Tuning a nanobody against a bacterial DUF190 domain-containing protein

Target sequence: MAIKATFFLPQRDNDGRDLTSEINAVQEECFVAFGGWTLMGYFKGVWRMESGVRQTDVSAVYMVILEEVDLPLLEAILKRFKAKTTQEAIFLEVVQNVDIRFL

Starting nanobody, with both chains numbered sequentially rather than by an antibody scheme: QVQLVETGGGLVQPGGSLRLSCTASGFPVKKSPLTWYRQAPGKQRELVAVIIPDEDTINYTDSVRGRFTISRDNTKNMVYLQMNSLKPEDTAVYYCNVAPRSSWGQGTQVTVSS

Folding the sequences together gives this model.
């Protein structure tokens, strides 16, 4: 059963460090695991950190299509990204029961 | 070319332990996401554990978290699933695989019964 997943990866960490290499690793792993990914765009976001500080970031928004049974694999990939950063959370949206067709 | 062979299943009492082994050939386990799936009678196959390369980041389905441990041995090109505190609900055929998924092997039967 195919599902659609959407996730946000900030371009810079909370301390300003560039996350290009960490994002590239997510891209490559998604290509290997699911056959591809779509960069949907870049979005500016504002978040309240646990400290109460306002954090503004620009995130790359990705979409992947995967088998529902493999969702824990995508979660592991995103956990690895989080573990290499100071991010408190990684946004992941999952849409299940979709009719996905390739023509 | 890619081959994965599961071993180590058996009959065990509730609360017992088993260690499953997966022998991989045709690719190095150190560079690939590796998975364990299970399929209970009449149910869909489900992923129970995954380990991904470089950092060995691990994820489990909630029903096995804290009881099962996935690991790998890069020199022997093997993947393991240590299953502790086994329950009747863990009864299934267990399969290992790689991402992207290759053909399913025969799997190894785990039966948890009193």
């Amino acid at each position: 059963m195919a599902i659609k997943a959407t996730f946000f990866l900030p371009q810079r960490d909370n301390d300003g460090r560039d996350l290009t290499s960490e994002i590239n690793a997510v891209q490559e792993e998604c290509f290997v695991a699911f056959g591809g990914w779509t960069l949907m765009g870049y979005f500016k976001g504002v978040w309240r950190m646990e400290s109460g500080v306002r954090q503004t970031d620009v995130s790359a928004v990705y979409m992947v299509i995967l088998e529902e049974v493999d969702l824990p694999l995508l979660e592991a990939i995103l956990k690895r990204f989080k573990a290499k950063t100071t991010q408190e959370a990684i946004f992941l949206e999952v849409v299940q029961n979709v009719d996905i067709r390739f023509l | 070319q890619v081959q994965l062979v599961e071993t180590g299943g058996g009959l065990v009492q509730p609360g017992g332990s088993l260690r499953l082994s997966c022998t991989a050939s045709g690719f190095p386990v150190k560079k690939s996401p590796l998975t364990w799936y299970r399929q209970a009678p009449g149910k869909q196959r489900e992923l129970v554990a995954v380990i991904i390369p470089d950092e060995d980041t691990i994820n489990y389905t909630d029903s096995v978290r804290g009881r099962f441990t996935i690991s790998r041995d890069n020199t022997k090109n093997m993947v393991y699933l240590q299953m502790n505190s086994l329950k009747p609900e863990d009864t299934a055929v267990y399969y290992c695989n790689v991402a992207p998924r290759s053909s399913w092997g025969q799997g190894t039967q785990v039966t948890v019964s009193s």

All structures and binding effects here are computed estimates that would need confirmation by experiment.

1. Arg101Trp, in the binder's CDR3, ranks worse than the starting design. Arg101 forms a salt bridge with target Asp70, which a bulky, neutral tryptophan cannot replace. The variant has no reliably predicted binding position, so the lost charge pair is only a likely cause.

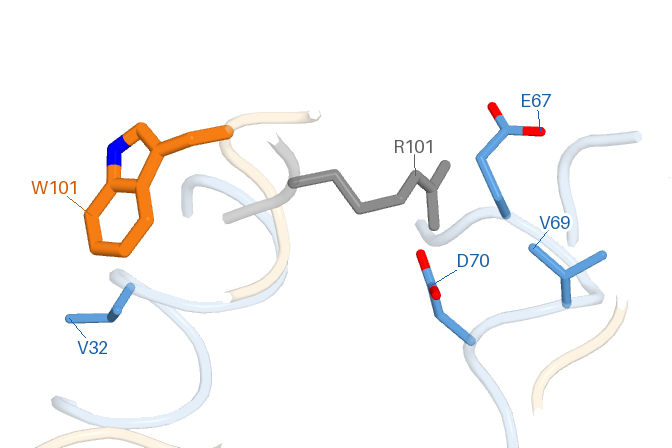
Arg101Trp near target Glu67, Val69 and Asp70, with the old side chain gray, the new one orange and target residues blue. The close-ups each come from a single predicted structure, whose polar contacts are dashed; the text follows the consensus of the predictions, so the two can differ.

2. Ile52Val, in CDR2, is computed to be unfavorable. Ile52 rests against Ala76, Ile77 and Arg80 on a target helix. Valine is one carbon smaller and may fill this patch less well, though its own contacts are uncertain.

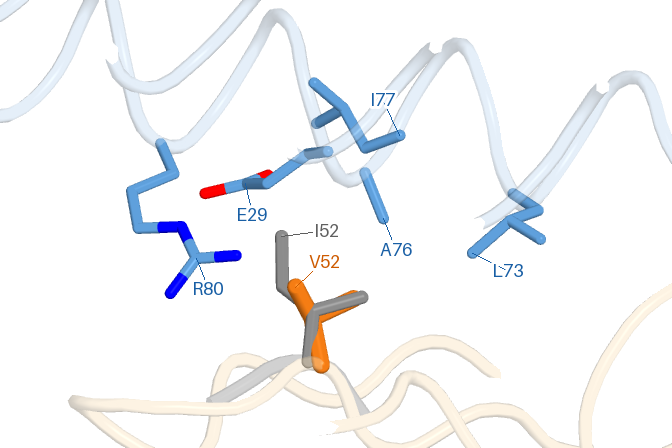
Ile52Val beside target Ala76, Ile77 and Arg80.

3. Ile52Leu + Ala99Asn + Pro100Lys gives a poorer predicted binder. Besides reshaping the side chain at 52, it puts polar groups at two CDR3 positions where Ala99 touched target Ala33 and Pro100 touched target Val32. The variant cannot be placed with confidence, and no single change can be blamed.

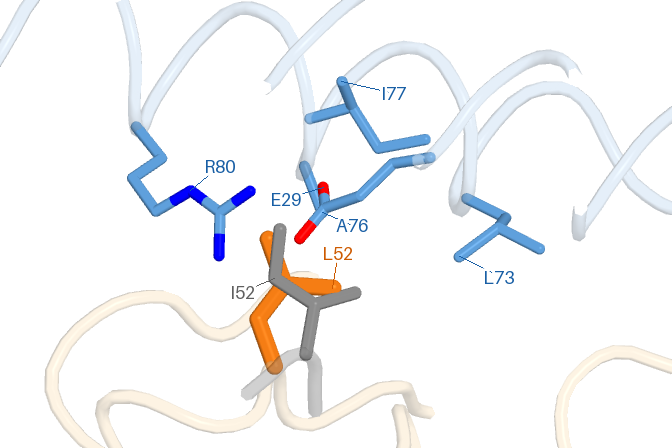
Ile52Leu with target Leu73, Ala76, Ile77 and Arg80.

4. With Pro100Gly, the modelled interface deteriorates. Glycine removes the ring that lay against target Val32 and frees the CDR3 backbone. Either could contribute, but the new complex is too uncertain to tell.

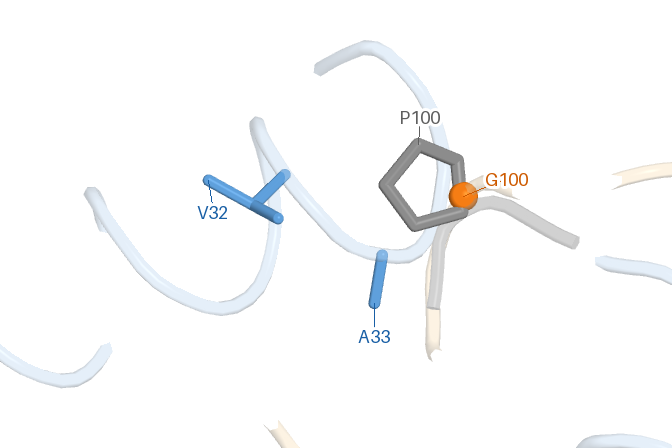
Pro100Gly next to target Val32 and Ala33.

5. Val50Ala, in CDR2, ranks worse. Val50 makes a hydrophobic contact with target Leu73, which alanine's lone methyl group probably covers poorly. No dependable binding arrangement emerges, and the starting design remains the incumbent.

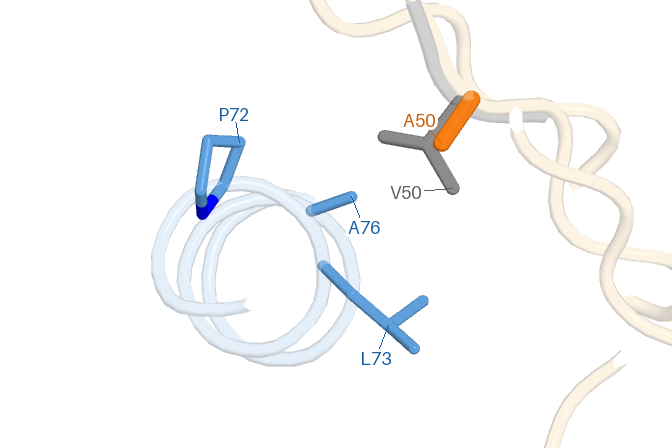
Val50Ala, overlaid on the earlier design's pose, near target Pro72, Leu73 and Ala76.

6. Ile52Leu alone is a better predicted binder and becomes the incumbent. Leucine keeps the contacts with target Ala76, Ile77 and Arg80. Elsewhere, binder Pro33 gains contact with target Leu73, while binder Pro53 loses its backbone hydrogen bond to target Arg80. Moving the side chain's branch one carbon outward may let the same volume fit more comfortably. This also suggests that step 3 suffered from its CDR3 changes or from the combination.

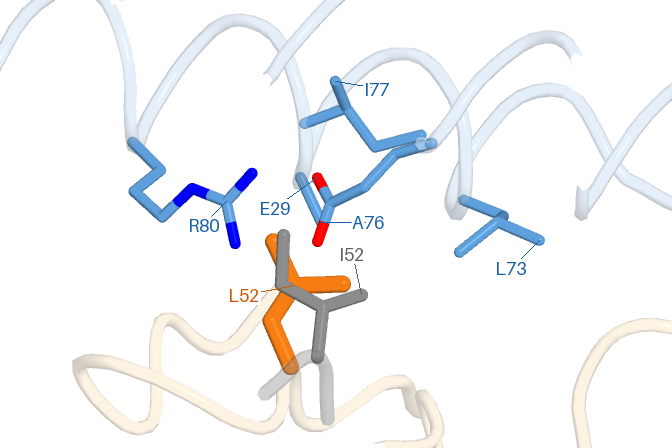
Ile52Leu among target Glu29, Leu73, Ala76, Ile77 and Arg80.

7. Pro33Val + Val50Ile + Asn59Lys is computed to be strongly unfavorable. In the incumbent, Pro33 of CDR1 and Val50 both touch target Leu73. Asn59 of CDR2 rests on target Ala76 and hydrogen-bonds to target Glu75 and the Pro72 backbone. Crowding around Leu73 or losing those bonds could be responsible, but the variant offers no trustworthy pose to check.

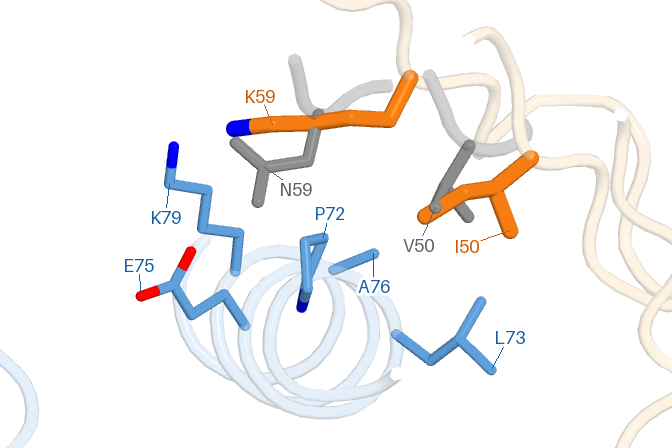
Asn59Lys and Val50Ile near target Pro72, Leu73, Glu75 and Ala76.

8. Pro100Arg ranks worse than the incumbent. Proline's contact with target Val32 gives way to arginine contacts with target Ala33 and Phe34. In this setting, the longer reach may not repay the loss of a compact residue that stiffens the loop.

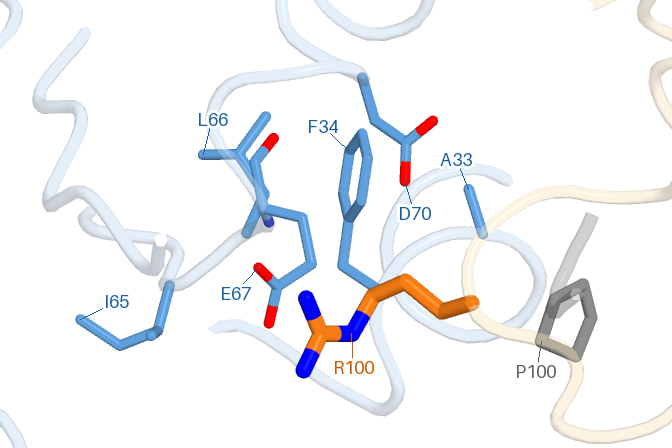
Pro100Arg, with the old binder overlaid on the new pose, near target Ala33, Phe34 and Asp70.

9. Glu55Gly + Ile58Arg + Ala99Asn yields a poorer predicted binder. In CDR2, Gly55 gives up a salt bridge to target Lys84, while Arg58 gains a backbone hydrogen bond to target Lys79. Binder Asn99 only grazes target Val32 and Ala33, and binder Pro100 shifts from target Val32 to Asp70. Framework residues Tyr37 and Leu47 both lose target Val69. The losses plausibly outweigh the gains, though the three changes cannot be separated.

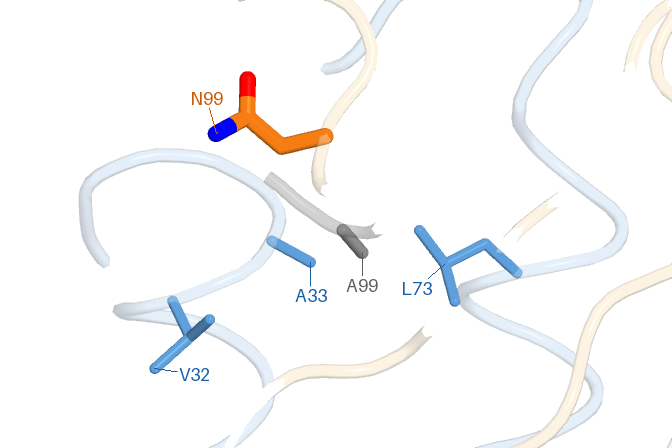
Ala99Asn beside target Val32, Ala33 and Leu73.

10. Pro53Gln, in CDR2, ranks about the same and is not kept. Proline makes only glancing contact with target Glu29, whereas glutamine hydrogen-bonds to target Arg80. Such a bond may gain little because both partners can already bond to water.

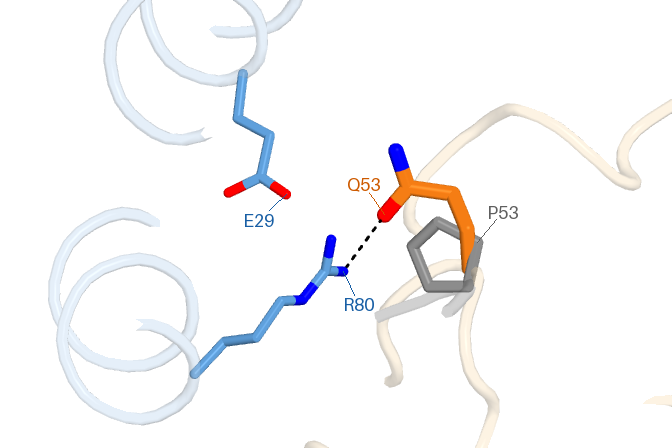
Pro53Gln with target Glu29 and Arg80.

11. Leu52Arg makes the modelled interface deteriorate sharply. Leucine packs against target Ala76, Ile77 and Arg80, so arginine would bring a positive charge into a partly nonpolar patch beside another positive charge. That is an inference, since the variant has no well-defined pose.

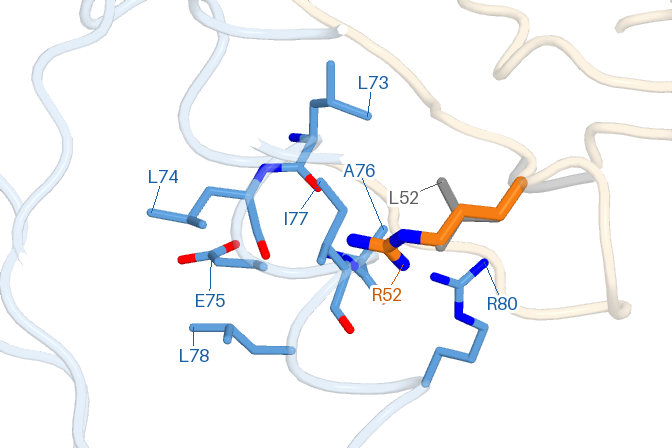
Leu52Arg, overlaid on the earlier design's pose, near target Ala76, Ile77 and Arg80.

12. Pro53Gly + Ile58Leu + Ala99Arg is computed to be roughly neutral, so the incumbent stays. Where alanine made only faint contact, Arg99 packs against target Val32, Ala33 and Leu73, hydrogen-bonds to the Ala33 backbone and forms a salt bridge with Asp70. Binder Leu58 adds a backbone hydrogen bond to target Lys79. However, binder Gly53 hardly engages the target, and binder Pro33 loses target Leu73. That loss or a looser CDR2 may cancel the gains.

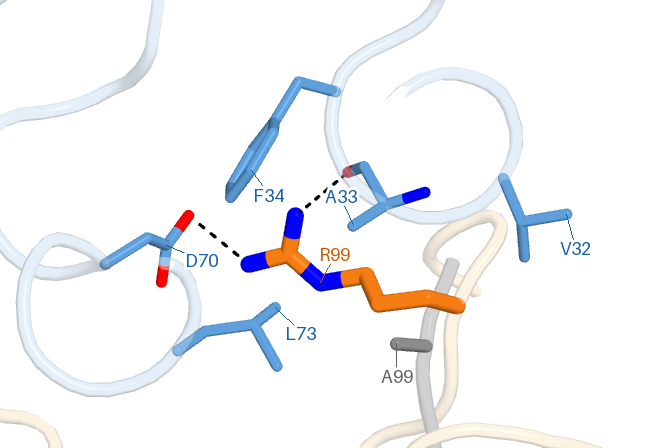
Ala99Arg among target Val32, Ala33, Asp70 and Leu73.

13. With Pro33Ile + Pro53Leu + Pro100Arg, the modelled interface improves, and all three changes join Leu52 in the incumbent. Ile33 trades target Leu73 for Glu29, Val32 and Ala33. Leu53 lies against target Glu28, Glu29 and Val32, with a backbone hydrogen bond to Glu29. Arg100 makes a backbone-to-backbone hydrogen bond with target Val32 and touches Ala33, Phe34 and Gly35.

Other binder residues adjust: Leu47 moves from target Val69 to Leu73, Leu52 exchanges target Ala76 for Glu29, and Asn59 loses its bond to target Pro72. All three CDRs now meet the target helix carrying Val32. Since Pro100Arg alone was unfavorable, the benefit probably depends on one or both of its companions.

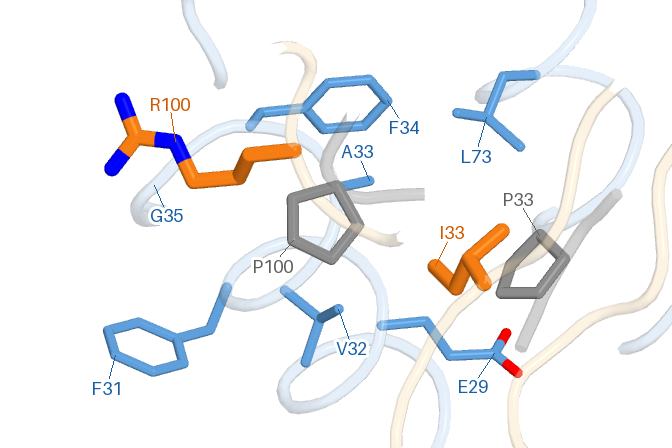
Pro100Arg and Pro33Ile near target Glu29, Val32, Ala33 and Phe34.

14. Leu52Asp ranks far worse. Leu52 now contacts target Glu29, Ile77 and Arg80. Aspartate could in principle pair with Arg80, but it sacrifices nonpolar surface and would sit near the like-charged Glu29. Those costs probably dominate, though the variant's placement is unresolved.

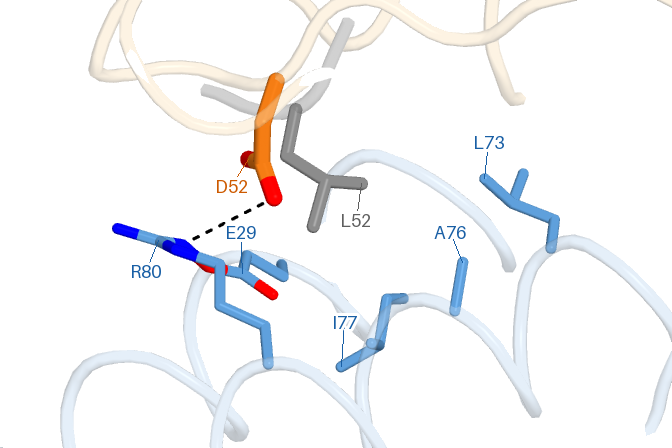
Leu52Asp beside target Glu29, Ile77 and Arg80.

15. Leu52Arg, on the current incumbent, is a much poorer predicted binder. Although target Glu29 is now among leucine's neighbors and offers an opposite charge, arginine again gives no reliable pose. With both charges faring badly, this position appears to need nonpolar packing.

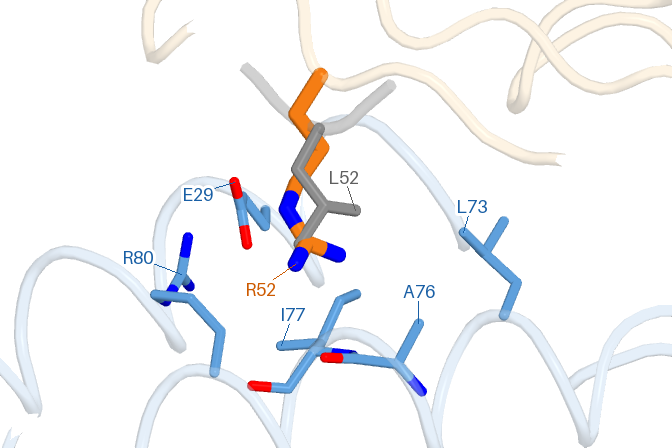
Leu52Arg, superimposed on the earlier design's pose, with target Glu29, Ile77 and Arg80.

16. Leu52Met is computed to be highly unfavorable. Methionine keeps target Ile77 and picks up Ala76 but loses Glu29 and Arg80. A salt bridge gained between binder Arg101 and target Asp70 does not compensate. Hydrophobicity alone seems insufficient here, and leucine's branched shape probably fits better than a flexible, unbranched chain.

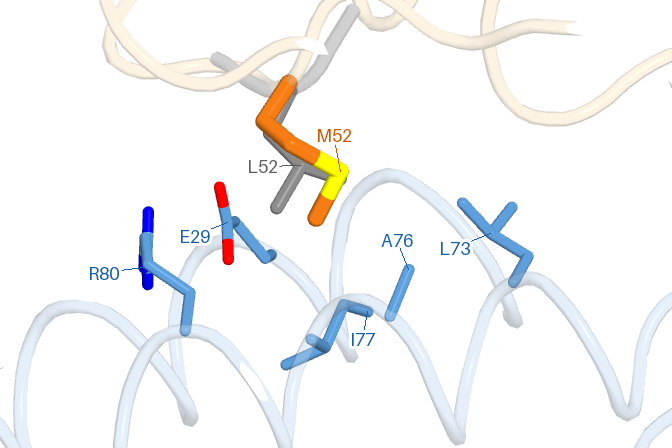
Leu52Met among target Glu29, Ala76, Ile77 and Arg80.

17. Ile33Val ranks worse. The smaller CDR1 side chain holds on to target Val32 and touches Leu73, but gives up Glu29 and Ala33. Isoleucine's extra carbon likely helps it span that turn of the target helix.

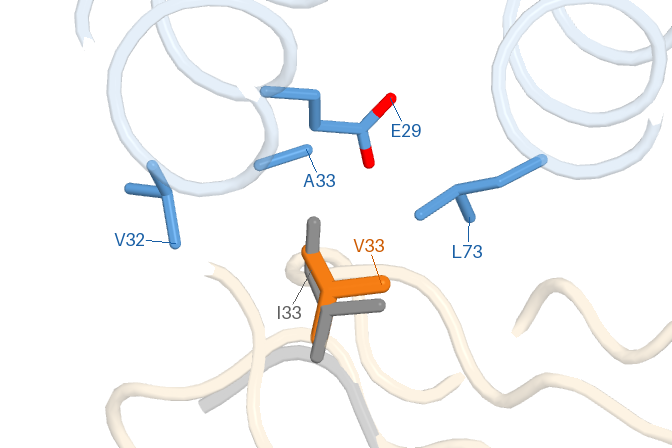
Ile33Val near target Glu29, Val32, Ala33 and Leu73.

18. Ala99Asn alone gives a far better predicted binder and is carried forward. Alanine only brushed target Val32, while asparagine packs against it. Next door, binder Arg100 leaves target Phe34 and Gly35 to contact Asp70 and form a salt bridge with it. The gain may therefore come partly from repositioning a neighbor. The same change appeared in the unfavorable combinations of steps 3 and 9, neither of which had arginine at 100, so its value may depend on context.

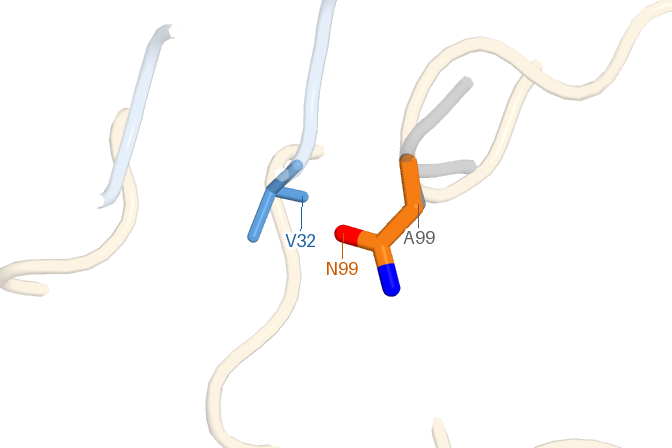
Ala99Asn next to target Val32.

19. With Leu53Trp, the modelled interface deteriorates. Tryptophan still touches target Glu28, Glu29 and Val32, but the backbone hydrogen bond to Glu29 disappears. The large ring may hold CDR2 in a less suitable position without reaching any new partner.

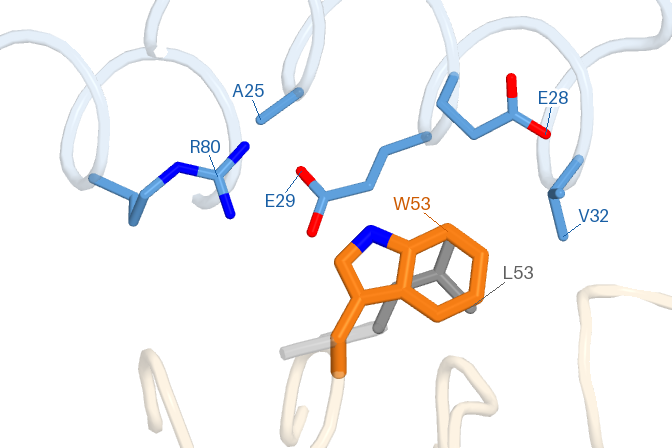
Leu53Trp beside target Glu28, Glu29 and Val32.

The best design is the one from step 18, carrying Pro33Ile + Ile52Leu + Pro53Leu + Ala99Asn + Pro100Arg. It ranks far better than the start, and its interface is predicted with confidence.

Final sequence: QVQLVETGGGLVQPGGSLRLSCTASGFPVKKSILTWYRQAPGKQRELVAVILLDEDTINYTDSVRGRFTISRDNTKNMVYLQMNSLKPEDTAVYYCNVNRRSSWGQGTQVTVSS

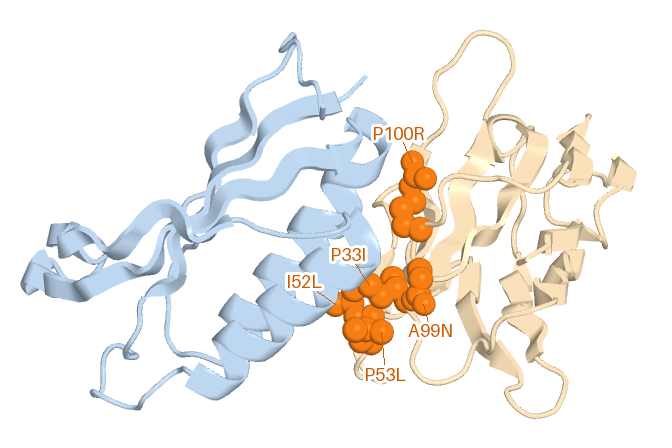
The whole final complex, with the target pale blue, the binder pale orange and side chains that differ from the start as orange spheres.

For this target, the predictions favor well-fitted aliphatic side chains across two helical stretches, Glu28 to Ala33 and Val69 to Arg80. Binder position 52 bridges them and does best with leucine. Isoleucine at 33 and leucine at 53 cover the area around target Glu29 and Val32, while binder Val50 covers target Leu73.

In CDR3, the favored pairing is Asn99 against target Val32 with Arg100 salt-bridged to target Asp70, in the presence of binder Ile33 and Leu53. The framework contributes too: Tyr37 and Arg45 contact target Val69, Tyr37 hydrogen-bonds to target Asp70, and Leu47 lies on target Pro72 and Leu73. In CDR2, Thr57 and Asn59 touch target Arg80 and Ala76, respectively.

The predictions argue most strongly against a charged residue or methionine at binder position 52. They also disfavor smaller side chains at 33, 50 and 52, tryptophan at 53 and, in the starting design, glycine at 100 or tryptophan at 101. An added hydrogen bond or salt bridge does not by itself ensure better predicted binding, and seems most useful when the surrounding packing is preserved.